Interviewer: How does a nanobody grip a site where acidic side chains and exposed backbone lie beside aromatic and aliphatic patches? The target is a bacterial DUF2442 domain-containing protein.

Target sequence: MNHPIYQVRAVEIVEPYTLRVRFTDNTEQVVYLKPVLAGELYGPLLDLKLFNQVAVDSEIRTVVWPNGADFDPATLHDWPQHKDAFAARAREWERISA

Starting nanobody: DVQLVESGGGLVQPGGSLRLSCAASGFTFSIYSMGWFRQAPGKEREFIGAIHRKGDIEYYAVSEKGRFTISRDNSKNTLYLQMNSLRPEDTAVYYCAAKQSLLELLAGLFVNAYWGQGTLVTVSS

In silico complex, binder last:
């Protein structure tokens, strides 16, 4: 069976670097993202002025930031299962410069 | 069911060209960012490039140096990889991948990514 396809309906900032993400199937997930905000791609989101501009893109139904950063809805939906692996990957990003 | 099927692989001489296709079904193709990856025997899967859902932004691994071009046709639910100036070290199984996040593809974060089964490209004289 394929992985479920999730769509984000709404996003709310509930604490610094912390999003409440609500999906079209009426489930929700609270994600603390700071540990993964590293490297060239996600590191800019450490600036809370940028982080706090997160929105749902109505066409792709996921969270996006003005600089183009995003996350897949399935990543957010299953965040507790993925957060440690992402944080470990983010530490690698800090050591790698493009 | 989500399905990605690569095609267009085969045997080509060094210096030659190939165009790979990735046919997608089972999801709304136009809202997914797509990537091309390859894996040579005994090596880790390697990022080649990725393209935004609208086809307006493309990213390539530095090692490709302009030899490869990614494109997509959302009306045909198909992703393409044009490969030019092929070398023996380009021999690998080529895979397409889909996620709703371009940055996750660029960052190598593949949990819950959709993958094709791959198409073999052999560059040999």
């Amino acid at each position: 069976m394929n992985h479920p396809i999730y769509q984000v309906r709404a996003v709310e900032i509930v604490e610094p670097y912390t999003l409440r993400v609500r999906f079209t199937d009426n489930t929700e997930q609270v994600v603390y993202l700071k540990p993964v905000l590293a490297g060239e791609l996600y590191g800019p989101l450490l600036d809370l002025k940028l982080f706090n501009q997160v929105a749902v893109d109505s066409e792709i139904r996921t969270v996006v930031w003005p600089n183009g950063a995003d996350f897949d809805p399935a990543t957010l939906h299953d965040w507790p299962q993925h957060k440690d692996a992402f944080a470990a990957r983010a530490r690698e990003w800090e050591r790698i410069s493009a | 069911d989500v399905q990605l099927v690569e095609s267009g692989g085969g045997l080509v001489q060094p210096g030659g060209s190939l165009r790979l296709s990735c046919a997608a079904s089972g999801f709304t193709f136009s809202i997914y960012s797509m990537g091309w990856f390859r894996q040579a025997p005994g090596k880790e899967r390697e990022f080649i490039g990725a393209i935004h859902r609208k086809g307006d932004i493309e990213y390539y691994a530095v090692s490709e140096k302009g030899r490869f071009t990614i494109s997509r046709d959302n009306s045909k639910n198909t992703l393409y990889l044009q490969m030019n100036s092929l070398r023996p070290e380009d021999t690998a199984v080529y895979y397409c991948a889909a996620k709703q996040s371009l940055l996750e593809l660029l960052a190598g974060l593949f949990v819950n990514a959709y993958w094709g089964q791959g198409t073999l490209v052999t560059v040999s004289s």

Designer: It has to pair polar groups while covering greasy ones. Initially, CDR3 supplies most contacts, while CDR2's R53 forms salt bridges with target D57 and E59. Numbering is sequential along each chain, not an antibody scheme. All structures and outcomes here are computed, and none is confirmed by experiment.

Interviewer: What does G55L do in CDR2?

Designer: Predicted binding is weaker than for the template, meaning the best design so far. Glycine has no stable contact, and leucine only grazes target G68. The pose shifts and R53 loses target D57, perhaps because the loop needs glycine's flexibility.

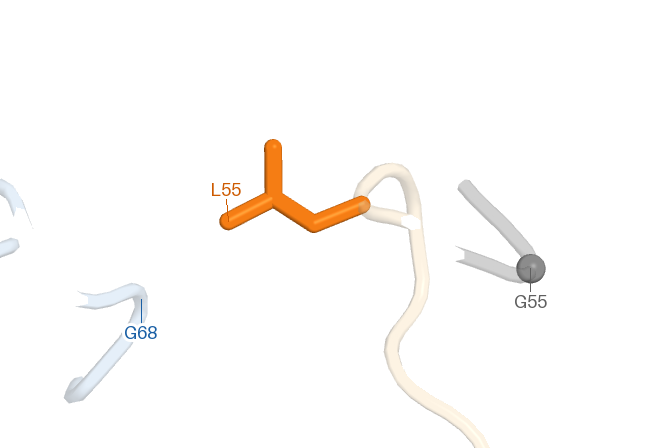
G55L beside target G68, with the old binder overlaid on the new pose, the old residue gray, the new orange and the target blue. Throughout, dashed lines are the polar contacts of just the one model drawn; the description keeps to bonds found in a majority of the models.

Interviewer: And A113G, in CDR3?

Designer: This mutant is a poorer predicted binder. Either residue merely brushes target H3, but binder E104 and L106 lose contacts with target Y42, F71 and L41. Added flexibility may loosen the loop.

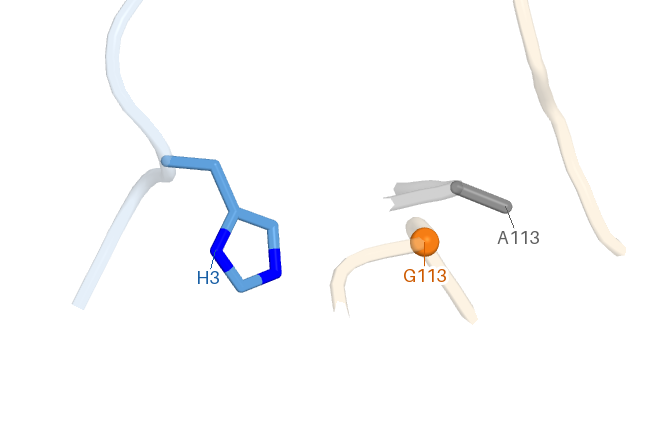
A113G beside target H3.

Interviewer: What about F27N in CDR1?

Designer: The modelled interaction gets weaker. Asparagine rests against target I5, which phenylalanine hardly reaches, while binder E104 loses its backbone hydrogen bond to target Y42. The local contact doesn't explain the decline.

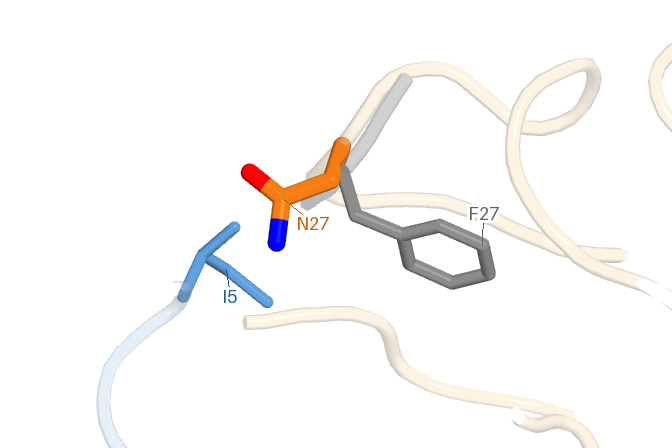
F27N beside target I5.

Interviewer: Back in CDR3, how does S101G fare?

Designer: It is predicted to be tolerated, with no gain, so the template keeps serine. The hydrogen bonds to target D70 disappear, but the pose shifts and binder R53 forms a salt bridge with D70, possibly compensating.

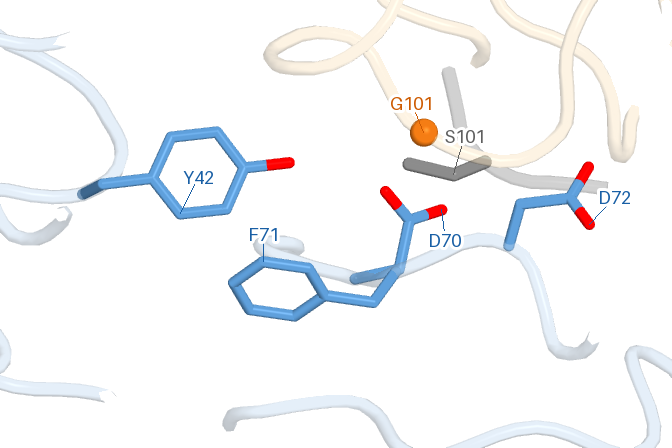
S101G with target Y42, D70, F71 and D72.

Interviewer: Further along that loop, N112D?

Designer: That is expected to reduce affinity sharply. Asparagine lies against target A74 and hydrogen-bonds to D78 and H82, whereas the mutant has no reliable pose. Aspartate probably suffers from losing the amide donor and bringing negative charge near D78.

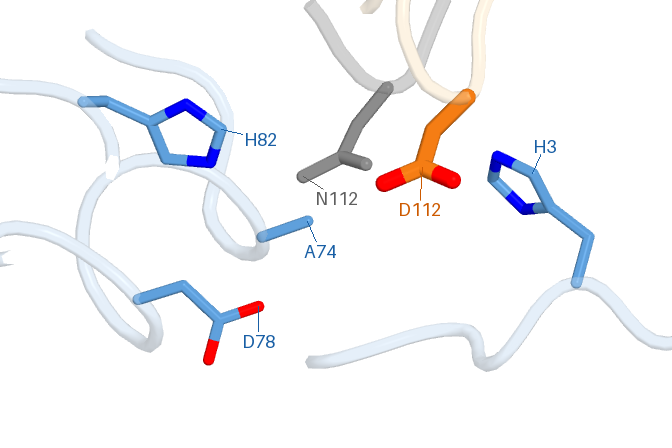
N112D with target H3, A74, D78 and H82.

Interviewer: What happens with S101R?

Designer: Predicted binding is far weaker. Serine nestles against target D70, F71 and D72; with arginine, the binder cannot be confidently placed. Despite the neighbouring acids, there may be no room for a long cation.

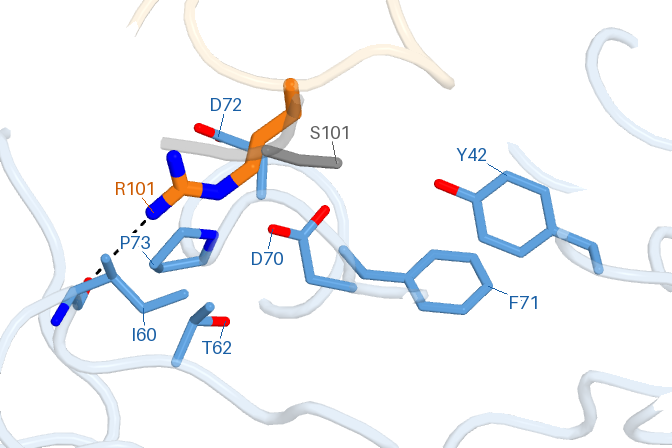
S101R amid target residues including D70, F71 and D72.

Interviewer: And next door, Q100H?

Designer: It is predicted to be severely damaging. Glutamine hydrogen-bonds to the backbone of target I60 and leans on D72 and P73. Histidine leaves the pose uncertain, perhaps because its rigid ring fits badly.

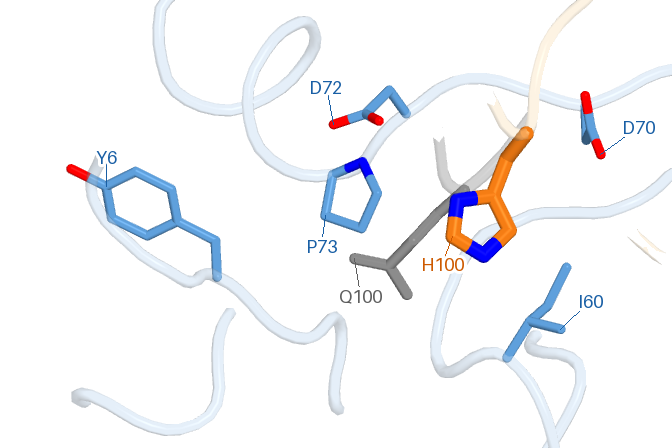
Q100H amid target residues including I60, D72 and P73.

Interviewer: What does L102F do in CDR3?

Designer: It gives a better predicted binder, which becomes the template. Leucine's backbone hydrogen bond to target D70 gives way to a glancing contact, so the gain has no obvious local cause. Elsewhere, binder V2 meets target I5 and binder N112 bonds to target T75, which may help.

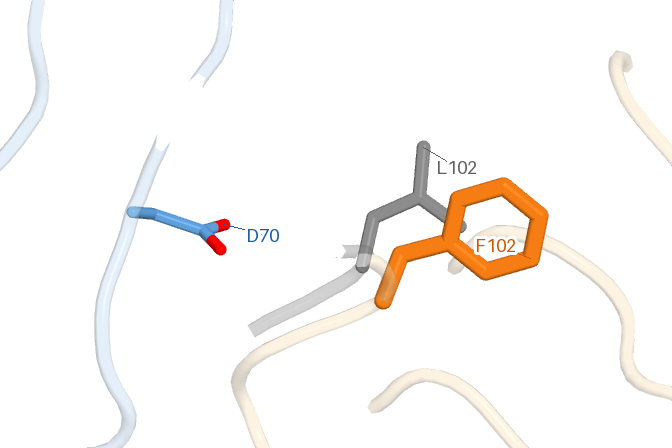
L102F beside target D70.

Interviewer: On that template, what about N112G?

Designer: The modelled interaction weakens. Glycine gives up hydrogen bonds to target H3, T75 and H82 and only skims H3 and A74. That suggests asparagine helps secure this end of CDR3.

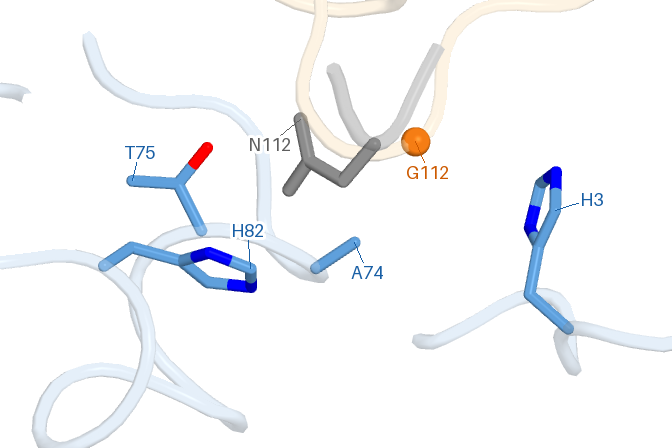
N112G with target H3, A74, T75 and H82.

Interviewer: And its neighbour, V111P?

Designer: It is expected to reduce affinity. Proline sits against target H82 and F86, where valine only brushes H82, but binder N112 loses its bond to target T75. The constrained backbone may cost more than the packing returns.

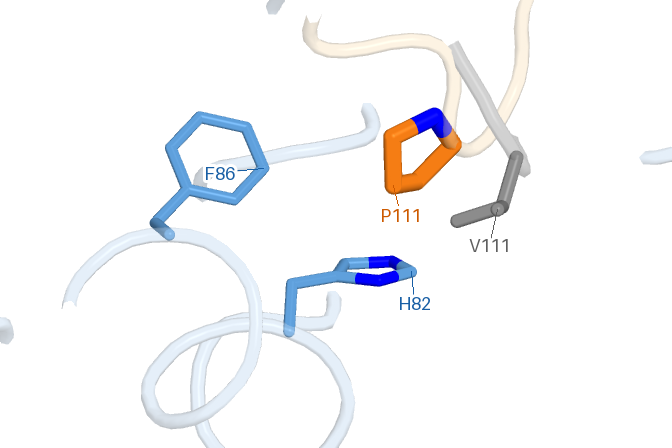
V111P with target H82 and F86.

Interviewer: How does L103F fare, also in CDR3?

Designer: Predicted binding is stronger, and the mutation joins L102F in the template. Phenylalanine keeps leucine's contacts with target L41, Y42 and A69, reaches G68 and makes a backbone hydrogen bond to D70. The broader ring plausibly covers this largely nonpolar patch better.

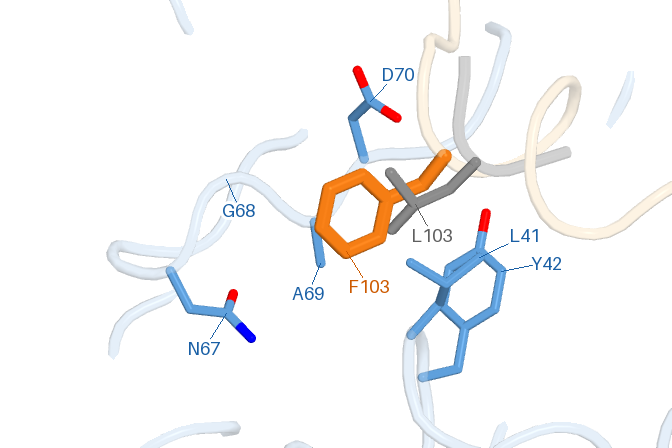
L103F amid target residues including L41, Y42, G68 and A69.

Interviewer: What about S101K?

Designer: This is a much poorer predicted binder. Serine's bonds to target D70 are replaced by no dependable pose. With glycine tolerated and arginine also damaging, size seems to matter more than those bonds.

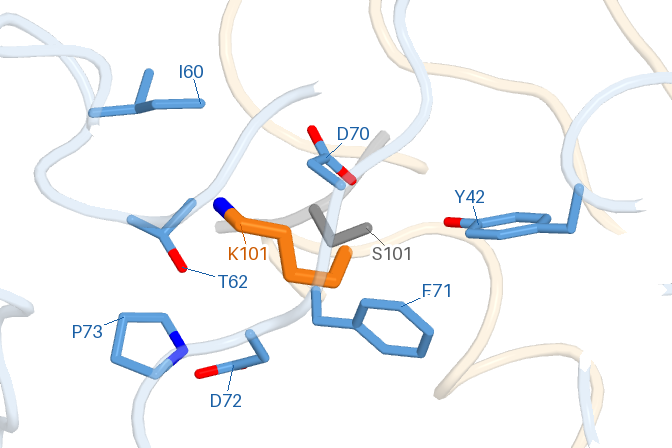
S101K amid target residues including D70, F71 and D72.

Interviewer: And L109N, further along CDR3?

Designer: Predicted binding is essentially unchanged, and the template stays. Leucine touches target F86, R89 and W93, while asparagine retains only F86. A new salt bridge from binder K99 to target D72 may offset that loss.

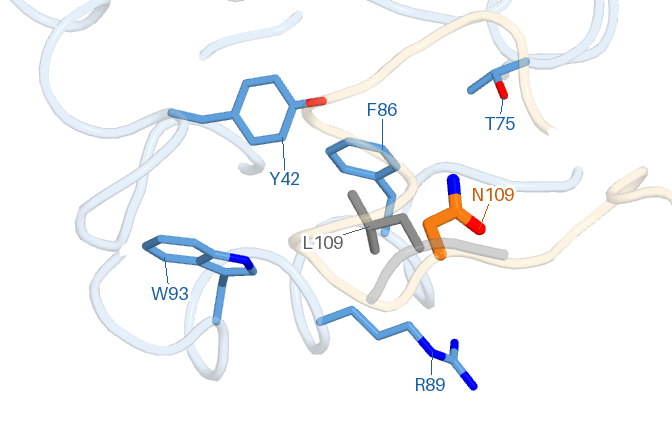
L109N amid target residues including F86, R89 and W93.

Interviewer: What does E104K do mid-loop?

Designer: The modelled interaction gets much weaker. Glutamate fits against target F71, D72, T75 and F86, hydrogen-bonding to T75 and the D72 backbone. Lysine yields no trustworthy pose, perhaps because its side chain cannot accept those bonds.

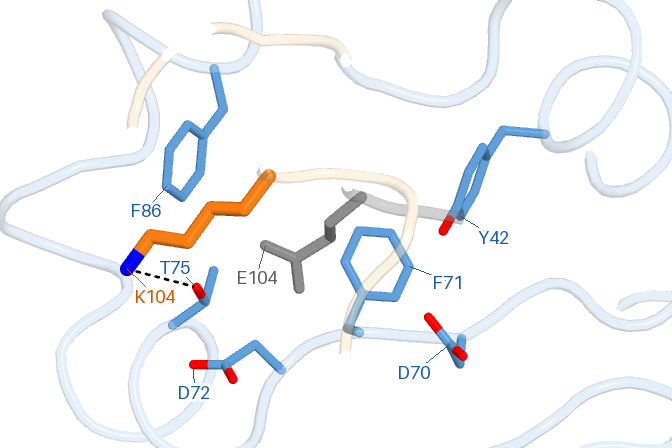
E104K amid target residues including F71, D72, T75 and F86.

Interviewer: How about N112W?

Designer: It is predicted to be highly damaging. In this template, asparagine tucks against target H3, A74 and H82, bonding to both histidines. Tryptophan has no convincing placement and is probably too bulky.

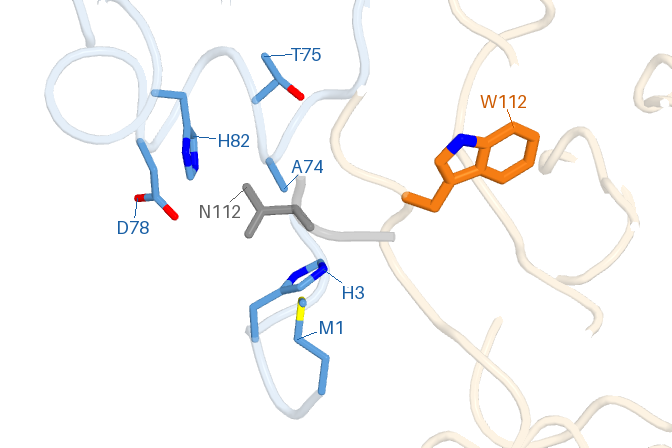
N112W overlaid on the template's pose, near target H3, A74, D78 and H82.

Interviewer: And N112V?

Designer: Predicted binding is much weaker. Valine holds none of asparagine's contacts, the pose shifts, and binder Q100 loses contacts with target D72 and P73. A branched, nonpolar side chain may disturb this spot more than having none.

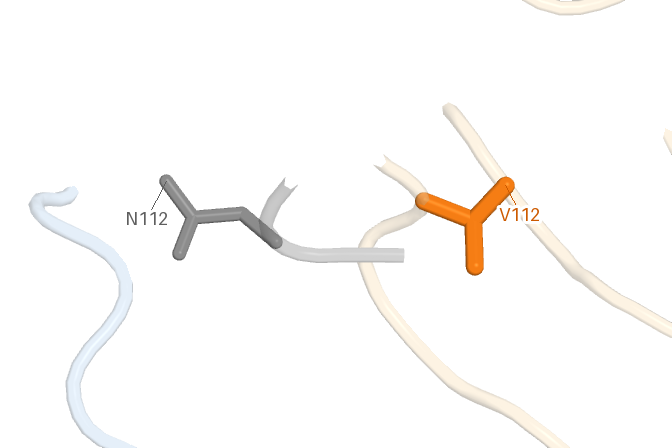
N112V with the old binder overlaid on the new pose and no target residue near enough to draw.

Interviewer: What happens with Q100L?

Designer: It is expected to enhance affinity and enters the template. Leucine stays against target P73 but drops the hydrogen bonds to I60 and D72. Meanwhile, binder K99 gains a salt bridge with target D72, and binder D1 and V2 bond to target N2. An aliphatic side chain may suit the proline surface better than glutamine's amide or histidine's polar ring.

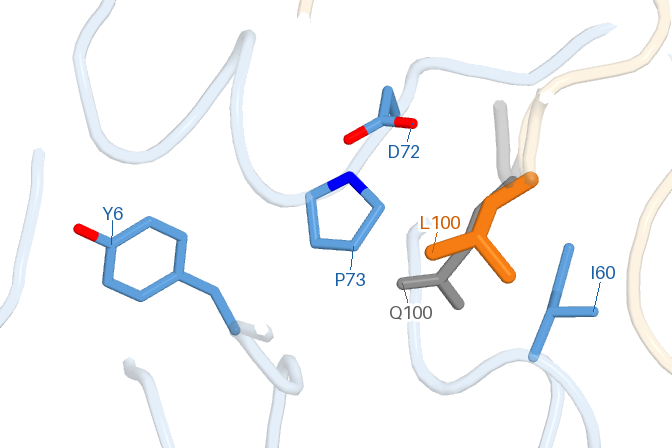
Q100L with target Y6, I60, D72 and P73.

Interviewer: And E104Y?

Designer: The mutant is a far poorer predicted binder. Glutamate's bonds to target T75 and the D72 backbone give way to an unresolved pose. Together with lysine, this suggests a need for the carboxylate, despite the aromatic surroundings.

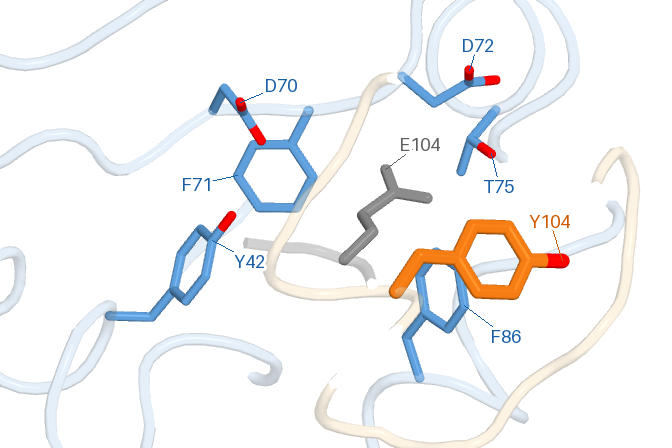
E104Y amid target residues including F71, D72, T75 and F86.

Interviewer: Which design comes out best overall?

Designer: The one carrying Q100L, L102F and L103F. It is a far better predicted binder than the start, with a confidently modelled interface.

Its sequence: DVQLVESGGGLVQPGGSLRLSCAASGFTFSIYSMGWFRQAPGKEREFIGAIHRKGDIEYYAVSEKGRFTISRDNSKNTLYLQMNSLRPEDTAVYYCAAKLSFFELLAGLFVNAYWGQGTLVTVSS

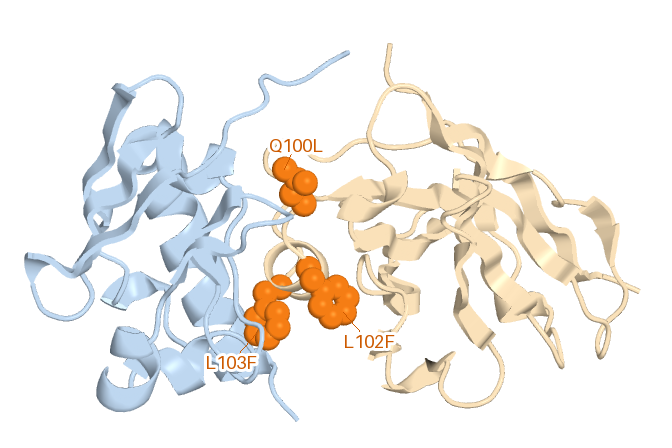
The final complex, with the target pale blue, the binder pale orange and the Q100L, L102F and L103F side chains as orange spheres.

Interviewer: So what does this target want from a binder?

Designer: The predictions favor a CDR3 that combines precise polar contacts with hydrophobic cover. The polar positions are glutamate at 104, facing target T75 and the D72 backbone, and asparagine at 112, near target H3 and A74. Position 101 does best small, as serine or glycine, beside target D70.

For cover, they favor leucine at 100 against target P73 and phenylalanine at 103 over target L41, Y42 and A69. Phenylalanine is also preferred at 102, for less clear reasons, while 109 accepts leucine or asparagine against target F86.

They disfavor long cations at 101, histidine at 100 and every tested replacement at 104 or 112, so an acidic surface is no general invitation to add positive charge. Smaller predicted penalties come with losing the ring at 27 or altering backbone freedom at 55, 111 and 113.